# Side-chain swaps in a nanobody against an Hpt domain-containing protein

The starting design is a 114-residue nanobody that sits against the helices of an Hpt domain-containing protein from a Planctomycetaceae bacterium, using its CDR loops and part of its framework. All structures and binding outcomes here are computed predictions, not experimental measurements.

Target: MSHERPSITPSMESSSRIINRQAALTRLGGSEQLFNDMVGFFREDAPQLSEAARQAVTDQDDAETRRTAHSLKGLAANIEASEVVRLAQQLEDLGRTGQLDEAPAVLHALNRAVADVMTACERSE

Starting design: QVQLVETGGGLVQPGGSLRLSCTASGFDSELDWVTWYRQAPGKQRELVAVIFGDGKQQNYTDSVRGRFTISRDNTKNMVYLQMNSLKPEDTAVYYCNVLLEDSWGQGTQVTVSS

Predicted starting complex, target first:
């Protein structure tokens, strides 16, 4: 069986892997309203932060790369979008150490992970 | 470990104003992603407002948008919640919290009553 990897498709199961709703609810004291509000903040702000991070990497701006990555990590952590958290952490570390020659690949993966979260958010009622 | 202290609550008439403060104690001057929550008796804790580390990114729940303003004084490592046009429905204990922290302070009581 040559493709044992699960398909990356937005579904209820795929959406929970993109956003770990149960872990996020636990972090937020079980509040559905808090979770929905945090999702709303992500939808509103993550695209701007992702673009700011791209611009910072293009500009070779270590500090701004670190700052935008850290902010994006925060948005993602509150909704347990763990792939965005992981990639934003990597980008933050590259900004901290000044290794921006390695940043474009991480940024590309981060932008895809952000887009996946945005898609998952749009499918929820 | 960061400890957050909420102050500034009190009793106020409908239409009045209060300013809440959130300060960090302990060690770290880099407060990032500071969020105000509130919890009324018998209700779940709900989000009120959030501000990012440089103070330029903020957002609000719909019930307080236009009435509440979150702001940050980075020189004092303080975050404020200015609450205007207060309503009885705003009566709650208000808490601040910081990204990725699971601990809560004691909160500060806001009571809006004629």
């Amino acid at each position: 069986m040559s493709h044992e990897r699960p398909s990356i498709t937005p579904s209820m199961e795929s959406s929970s892997r993109i956003i770990n709703r149960q872990a996020a609810l636990t972090r937020l004291g079980g509040s559905e309203q808090l979770f929905n509000d945090m999702v709303g903040f992500f939808r509103e702000d993550a695209p701007q932060l992702s673009e700011a991070a791209r611009q910072a990497v293009t500009d070779q701006d270590d500090a701004e790369t670190r700052r935008t990555a850290h902010s994006l990590k925060g948005l993602a952590a509150n909704i347990e979008a763990s792939e965005v958290v992981r990639l934003a952490q990597q980008l933050e570390d590259l900004g901290r150490t000044g290794q921006l020659d390695e940043a474009p690949a991480v940024l590309h993966a981060l932008n895809r992970a952000v887009a996946d979260v945005m898609t998952a958010c749009e499918r929820s009622e | 470990q960061v400890q957050l202290v909420e102050t500034g609550g009190g009793l106020v008439q409908p239409g009045g104003s209060l300013r809440l403060s959130c300060t960090a104690s302990g060690f770290d001057s880099e407060l990032d992603w500071v969020t105000w929550y509130r919890q009324a008796p018998g209700k779940q804790r709900e989000l009120v407002a959030v501000i990012f580390g440089d103070g330029k990114q903020q957002n609000y729940t719909d019930s307080v948008r236009g009435r509440f303003t979150i702001s940050r004084d980075n020189t004092k490592n303080m975050v404020y919640l200015q609450m205007n046009s207060l309503k009885p429905e705003d009566t709650a204990v208000y808490y601040c919290n910081v990204l990725l922290e699971d601990s809560w302070g004691q909160g500060t009581q806001v009571t809006v009553s004629s």

Numbering is sequential along each chain and follows no antibody scheme. In the binder's CDR1, D32 rests on target H70 and W33 on target L75. In CDR2, V50 and N59 meet target F41, F52 lies against target D45 and S71, N59 hydrogen-bonds to target E44, and D54 forms a salt bridge with target R67. L99 in CDR3 covers target G74 and N78. From the framework, Y37 touches target L34, and L47 touches target D37 and F41.

Every swap is in the binder. Each mutant is built on, and compared with, the running best, initially the starting design.

## L99->S/L100->F

L99->S/L100->F is a predicted loss for binding. Beforehand, L99 covers target G74 and N78, while L100 only grazes target R27 and A77. The mutant cannot be placed reliably. Serine removes nonpolar surface from CDR3 and phenylalanine adds bulk, and either could be responsible.

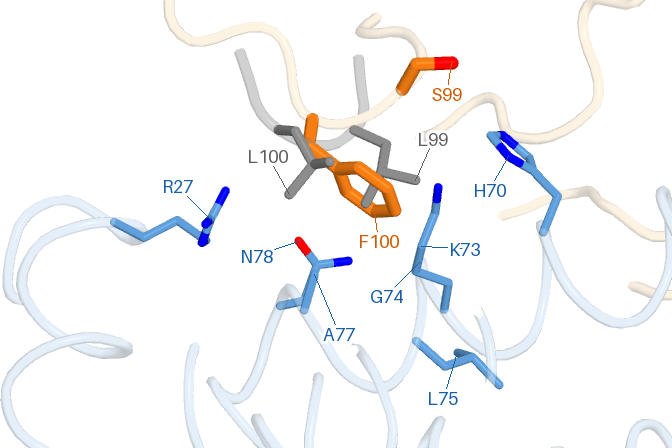
L99->S/L100->F near target R27, G74, A77 and N78, with old side chains gray, new ones orange and target residues blue. Throughout, dashed lines are the polar contacts of just the one model drawn; the text follows the consensus of the predictions, so the two can differ.

## L31->Q

The L31->Q mutant shows poorer predicted binding. L31 in CDR1 has no persistent target contact in the starting design, and with the more polar glutamine the binder's placement is uncertain. The contacts do not explain this loss.

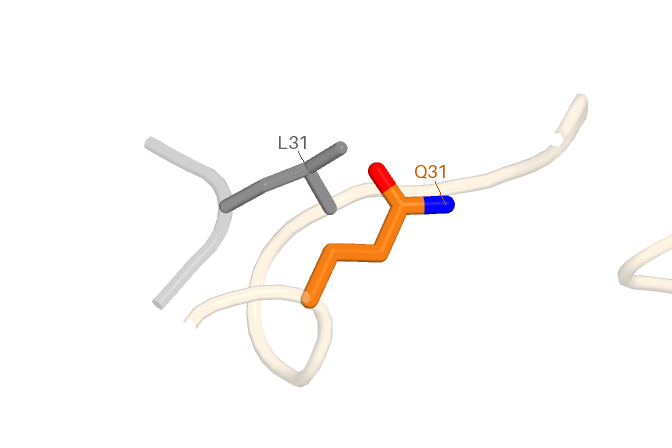
L31->Q, with no target residue near enough to be drawn.

## N59->I/L100->A

Upon N59->I/L100->A, the complex is predicted to form far less readily. Isoleucine cannot reproduce the hydrogen bond from N59 to target E44, and alanine shortens a side chain that brushes target R27 and A77. No dependable pose emerges, and the two effects cannot be separated.

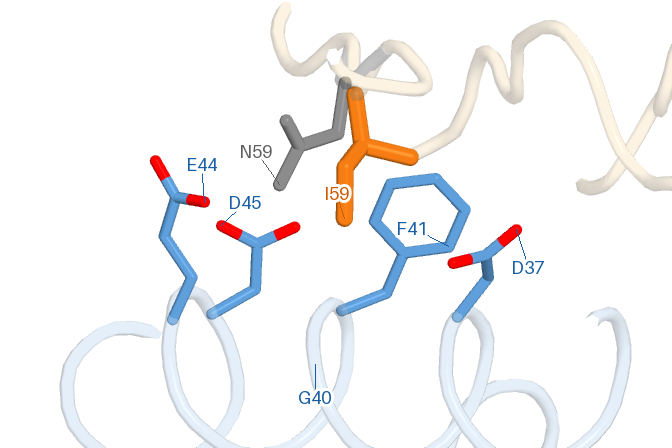
N59->I near target F41, E44 and D45, with the mutant laid onto the earlier design's pose.

## V34->M/D54->T

One would expect the V34->M/D54->T mutant to bind more weakly than the running best. V34 in CDR1 makes no lasting target contact, whereas D54 pairs with target R67. Threonine lacks the charge for that pairing, but the larger methionine could also disturb the binder, and the pose is too uncertain to tell.

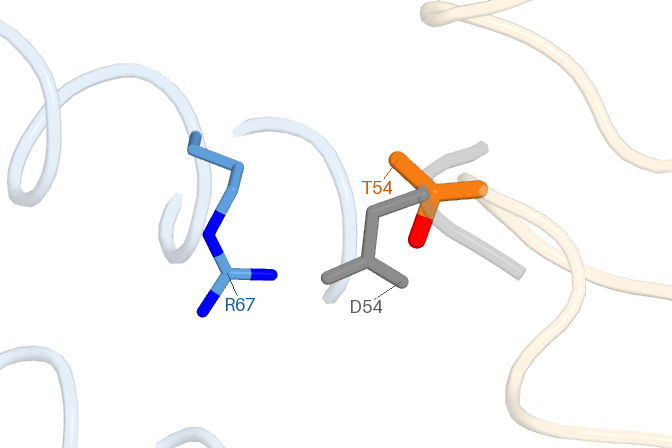
D54->T beside target R67.

## W33->N/L99->F

W33->N/L99->F is a large predicted gain for binding. Where W33 leans on target L75, N33 hydrogen-bonds to target S71. F99 retains the leucine's contact with target G74 and meets H70 in place of N78. Binder L31 also reaches target H70 and binder N59 reaches target D45, although binder E46 comes near the like-charged target D37.

Glycine leaves an open patch on a helix that may suit a flat ring, and a small polar residue may suit the nearby serine, but neither swap is tested alone. This mutant becomes the running best.

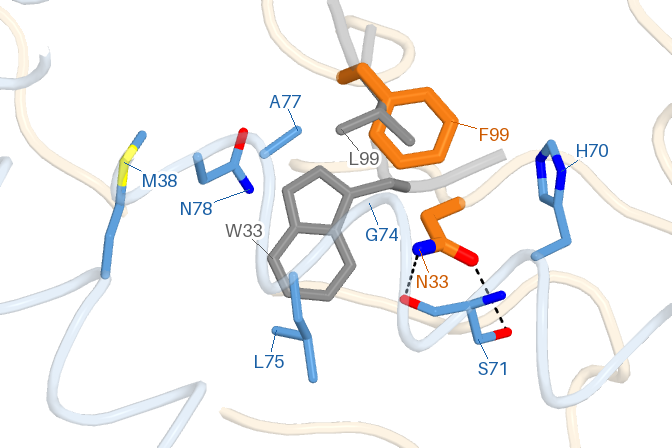
W33->N/L99->F against target H70, S71, G74, L75 and N78.

## F52->L/D54->F

The F52->L/D54->F mutant shows much poorer predicted binding. F52 fits against target D45, S71 and L75, whereas L52 only skims target F41, G74, L75 and N78. F54 lies on target R67 and H70 without a salt bridge. The binder shifts, and its N59 loses a hydrogen bond to target D45. A ring at 54 apparently does not make up for the combined losses.

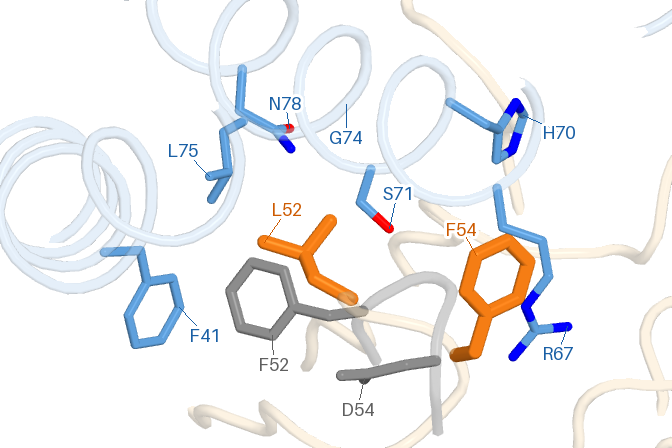
F52->L/D54->F near target F41, R67, H70 and L75, with the old binder laid onto the new pose.

## L31->E/D54->L

Upon L31->E/D54->L, the modelled complex forms far less readily. L31 lies along target R66, R67 and H70. Glutamate keeps its backbone hydrogen bond to H70 but exchanges the packing for a salt bridge with R66. L54 now touches that same target patch, without the aspartate's bridge to R67. Relocating the negative charge thus seems a poor trade, though either swap could dominate.

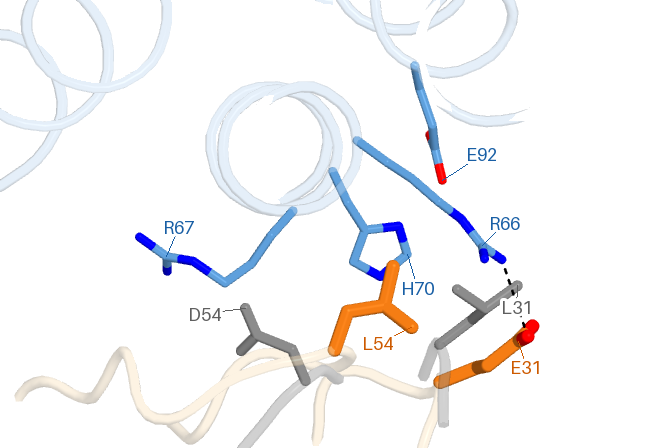
L31->E/D54->L near target R66, R67 and H70, with the old binder laid onto the new pose.

## D54->L/Q57->E

One would expect the D54->L/Q57->E mutant to bind far more weakly than the running best. L54 still touches target R67, but the salt bridge passes to E57, also in CDR2. That position gives up the glutamine's hydrogen bond to target D45 and contact with target L49, and binder L31 leaves target H70. Simply having a bridge to R67 appears insufficient.

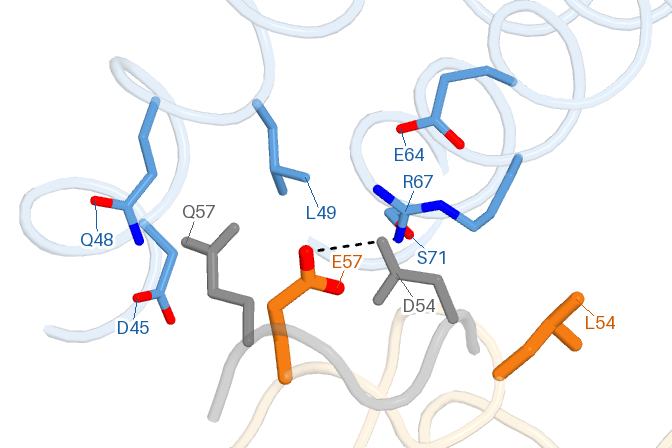
D54->L/Q57->E among target D45, L49, E64 and R67.

## D54->Q/N59->K

D54->Q/N59->K is a large predicted loss for binding. Q54 rests on target R67 without a charge pair. K59 stays on target F41 and forms a salt bridge with target E44, replacing the asparagine's hydrogen bonds to E44 and D45. Although lysine complements these acids, the binder moves, and its L31 and T61 lose target H70 and F41, respectively. The cost cannot be assigned to either swap.

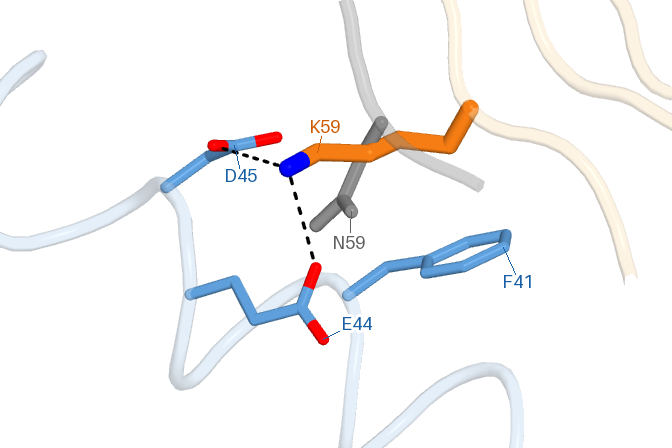
N59->K beside target F41, E44 and D45.

## D54->L

The D54->L mutant shows poorer predicted binding. D54 bridges to target R67 while lying near the like-charged target E64, and leucine finds no stable partner. The backbone of binder G53 gains a hydrogen bond to target S71, but binder L31 and T61 again lose target H70 and F41. This isolated swap suggests a preference for aspartate, without showing that the salt bridge is the reason.

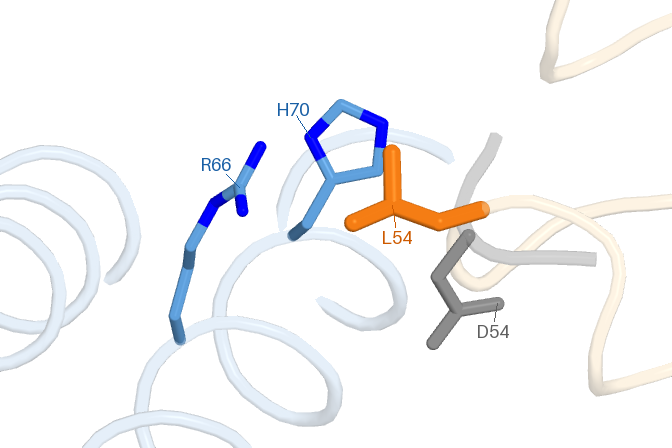
D54->L near target R66 and H70, with the old binder laid onto the new pose.

## N59->P

Upon N59->P, the complex is predicted to form far less readily. N59 lies against target F41 and D45 and hydrogen-bonds to target E44 and D45, while the mutant has no trustworthy pose. Proline cannot donate hydrogen bonds and constrains the backbone, so it plausibly disrupts both the polar contacts and the local shape.

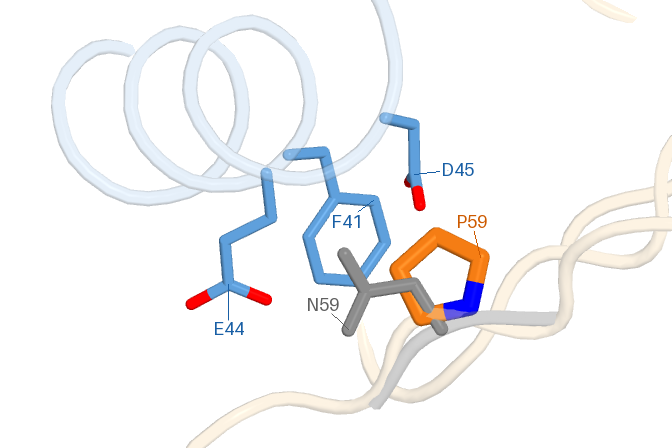
N59->P near target F41, E44 and D45, with the mutant laid onto the earlier design's pose.

## F52->Y

One would expect the F52->Y mutant to bind more tightly than the running best. Tyrosine preserves the ring's contacts with target D45, S71 and L75, adds a hydrogen bond to D45 and reaches target L49. Binder F99 gains target L75, and binder E46 is no longer close to target D37. The hydroxyl probably helps by giving the acid a partner at no cost to aromatic packing. This mutant becomes the running best.

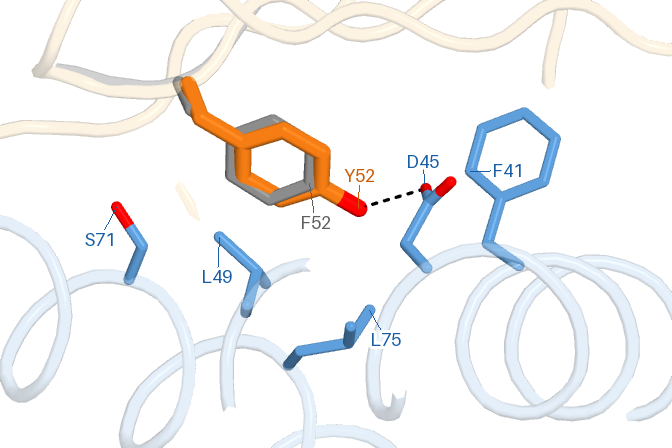
F52->Y against target D45, L49, S71 and L75.

## N59->R/L100->F

N59->R/L100->F is a large predicted loss for binding. R59 remains on target F41 and replaces the hydrogen bonds to target E44 and D45 with salt bridges. L100 by now nestles against target R27, A77 and N78, whereas F100 makes only a backbone hydrogen bond to R27. The framework gains hydrogen bonds to target G30 and S31, but binder N33 loses target S71 and binder Y52 loses target L49. Either larger side chain may spoil the fit.

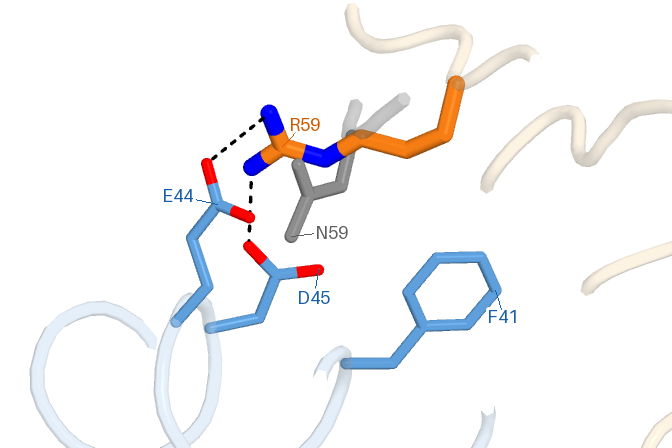
N59->R beside target F41, E44 and D45.

## D54->L in the Y52 background

This D54->L mutant shows much poorer predicted binding. In the running best, D54 now only lies near the like-charged target E64, so its own contacts do not explain the result. Leucine settles on target R67, the binder shifts, and its L31 loses target R66, R67 and H70. The cost may therefore arise indirectly, through how the loops sit.

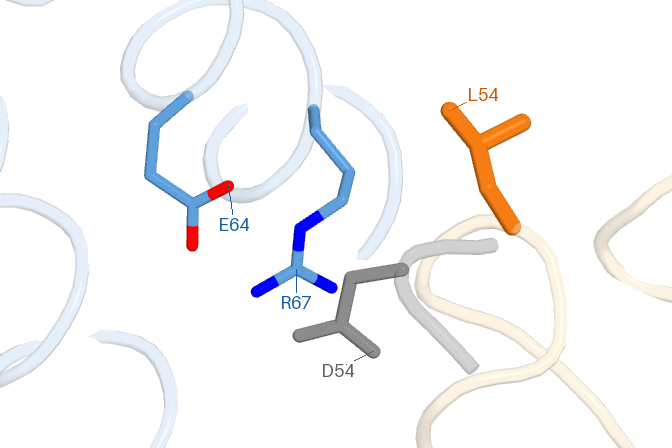
D54->L near target E64 and R67.

## Y52->E/F99->D

Upon Y52->E/F99->D, the modelled complex forms far less readily. The swaps remove the rings that cover target D45, L49, S71, G74, L75 and N78, and no reliable placement remains. Glutamate may be repelled by target D45, and aspartate would be costly to bury against target G74 and L75, but their shares are unknown.

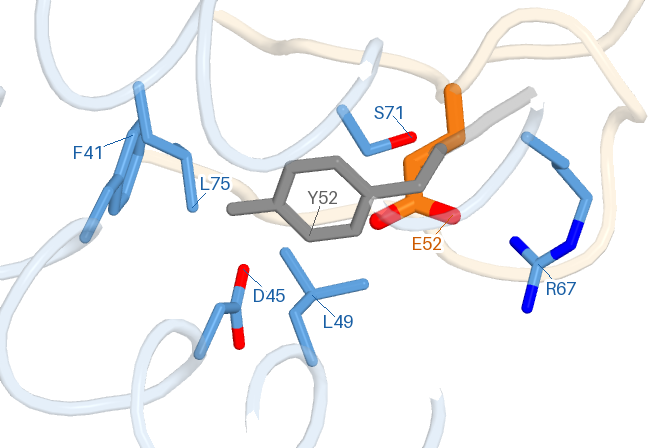
Y52->E among target D45, L49, S71 and L75.

## N33->T/Q57->I

One would expect the N33->T/Q57->I mutant to bind more tightly than the running best. T33 only brushes target S71, giving up the asparagine's hydrogen bonds to it. I57 keeps the glutamine's contact with target L49 and adds target Q48. A branched nonpolar side chain plausibly suits that leucine, though the gain can be credited only to the pair. Both swaps enter the running best.

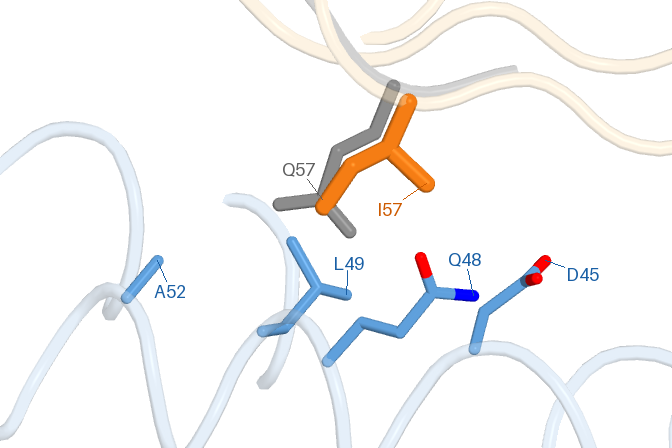
Q57->I near target D45, Q48, L49 and A52.

## D54->H

D54->H is a large predicted loss for binding. The aspartate sits near the like-charged target E64, and histidine makes no consistent target contact, so direct contacts do not account for the outcome. Elsewhere, binder E30 loses its backbone hydrogen bond to target R67 and binder L100 leaves target A77, again suggesting an indirect effect.

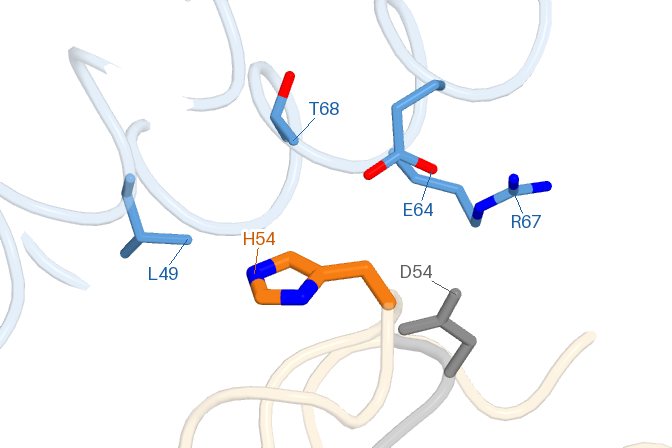
D54->H near target L49, E64, R67 and T68.

## The final design: W33->T/F52->Y/Q57->I/L99->F

The best design overall is the running best reached with N33->T/Q57->I. It is predicted to bind far better than the start, and its interface is modelled with confidence.

Final design: QVQLVETGGGLVQPGGSLRLSCTASGFDSELDTVTWYRQAPGKQRELVAVIYGDGKIQNYTDSVRGRFTISRDNTKNMVYLQMNSLKPEDTAVYYCNVFLEDSWGQGTQVTVSS

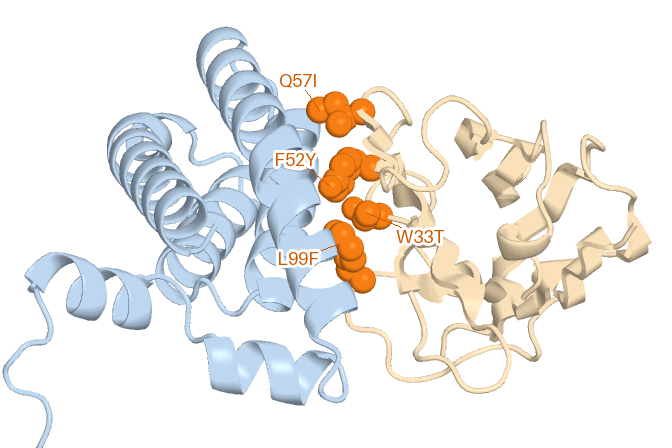
The whole final complex, with the target pale blue, the binder pale orange and the side chains that differ from the start as orange spheres.

## What this target wants from a binder

The predictions favor aromatic side chains at binder positions 52 and 99. Tyrosine at 52, supported by an isolated swap, covers target L49 and S71 and hydrogen-bonds to target D45. Phenylalanine at 99 covers target M38, G74 and L75. That residue, a small polar residue at 33 and isoleucine at 57 against target Q48 and L49 are each favored only as part of a paired swap.

They also favor retaining aspartate at 54, although its contacts do not fully explain why, and asparagine at 59, against target F41, E44 and D45. Leucines remain at 31, along target R66, R67 and H70, and at 100, on target R27 and A77. Binder Y37, L47, V50 and T61 cover the largely nonpolar patch around target L34, M38 and F41, and binder R65 pairs with target E44, but these positions are untested.

The predictions argue against replacing D54, placing proline at 59, or exchanging both rings for acids. Mutants with new salt bridges from binder positions 31, 57 or 59 all fare far worse in the modelling, each alongside a second swap, so an added charge pair is no assurance of a better fit.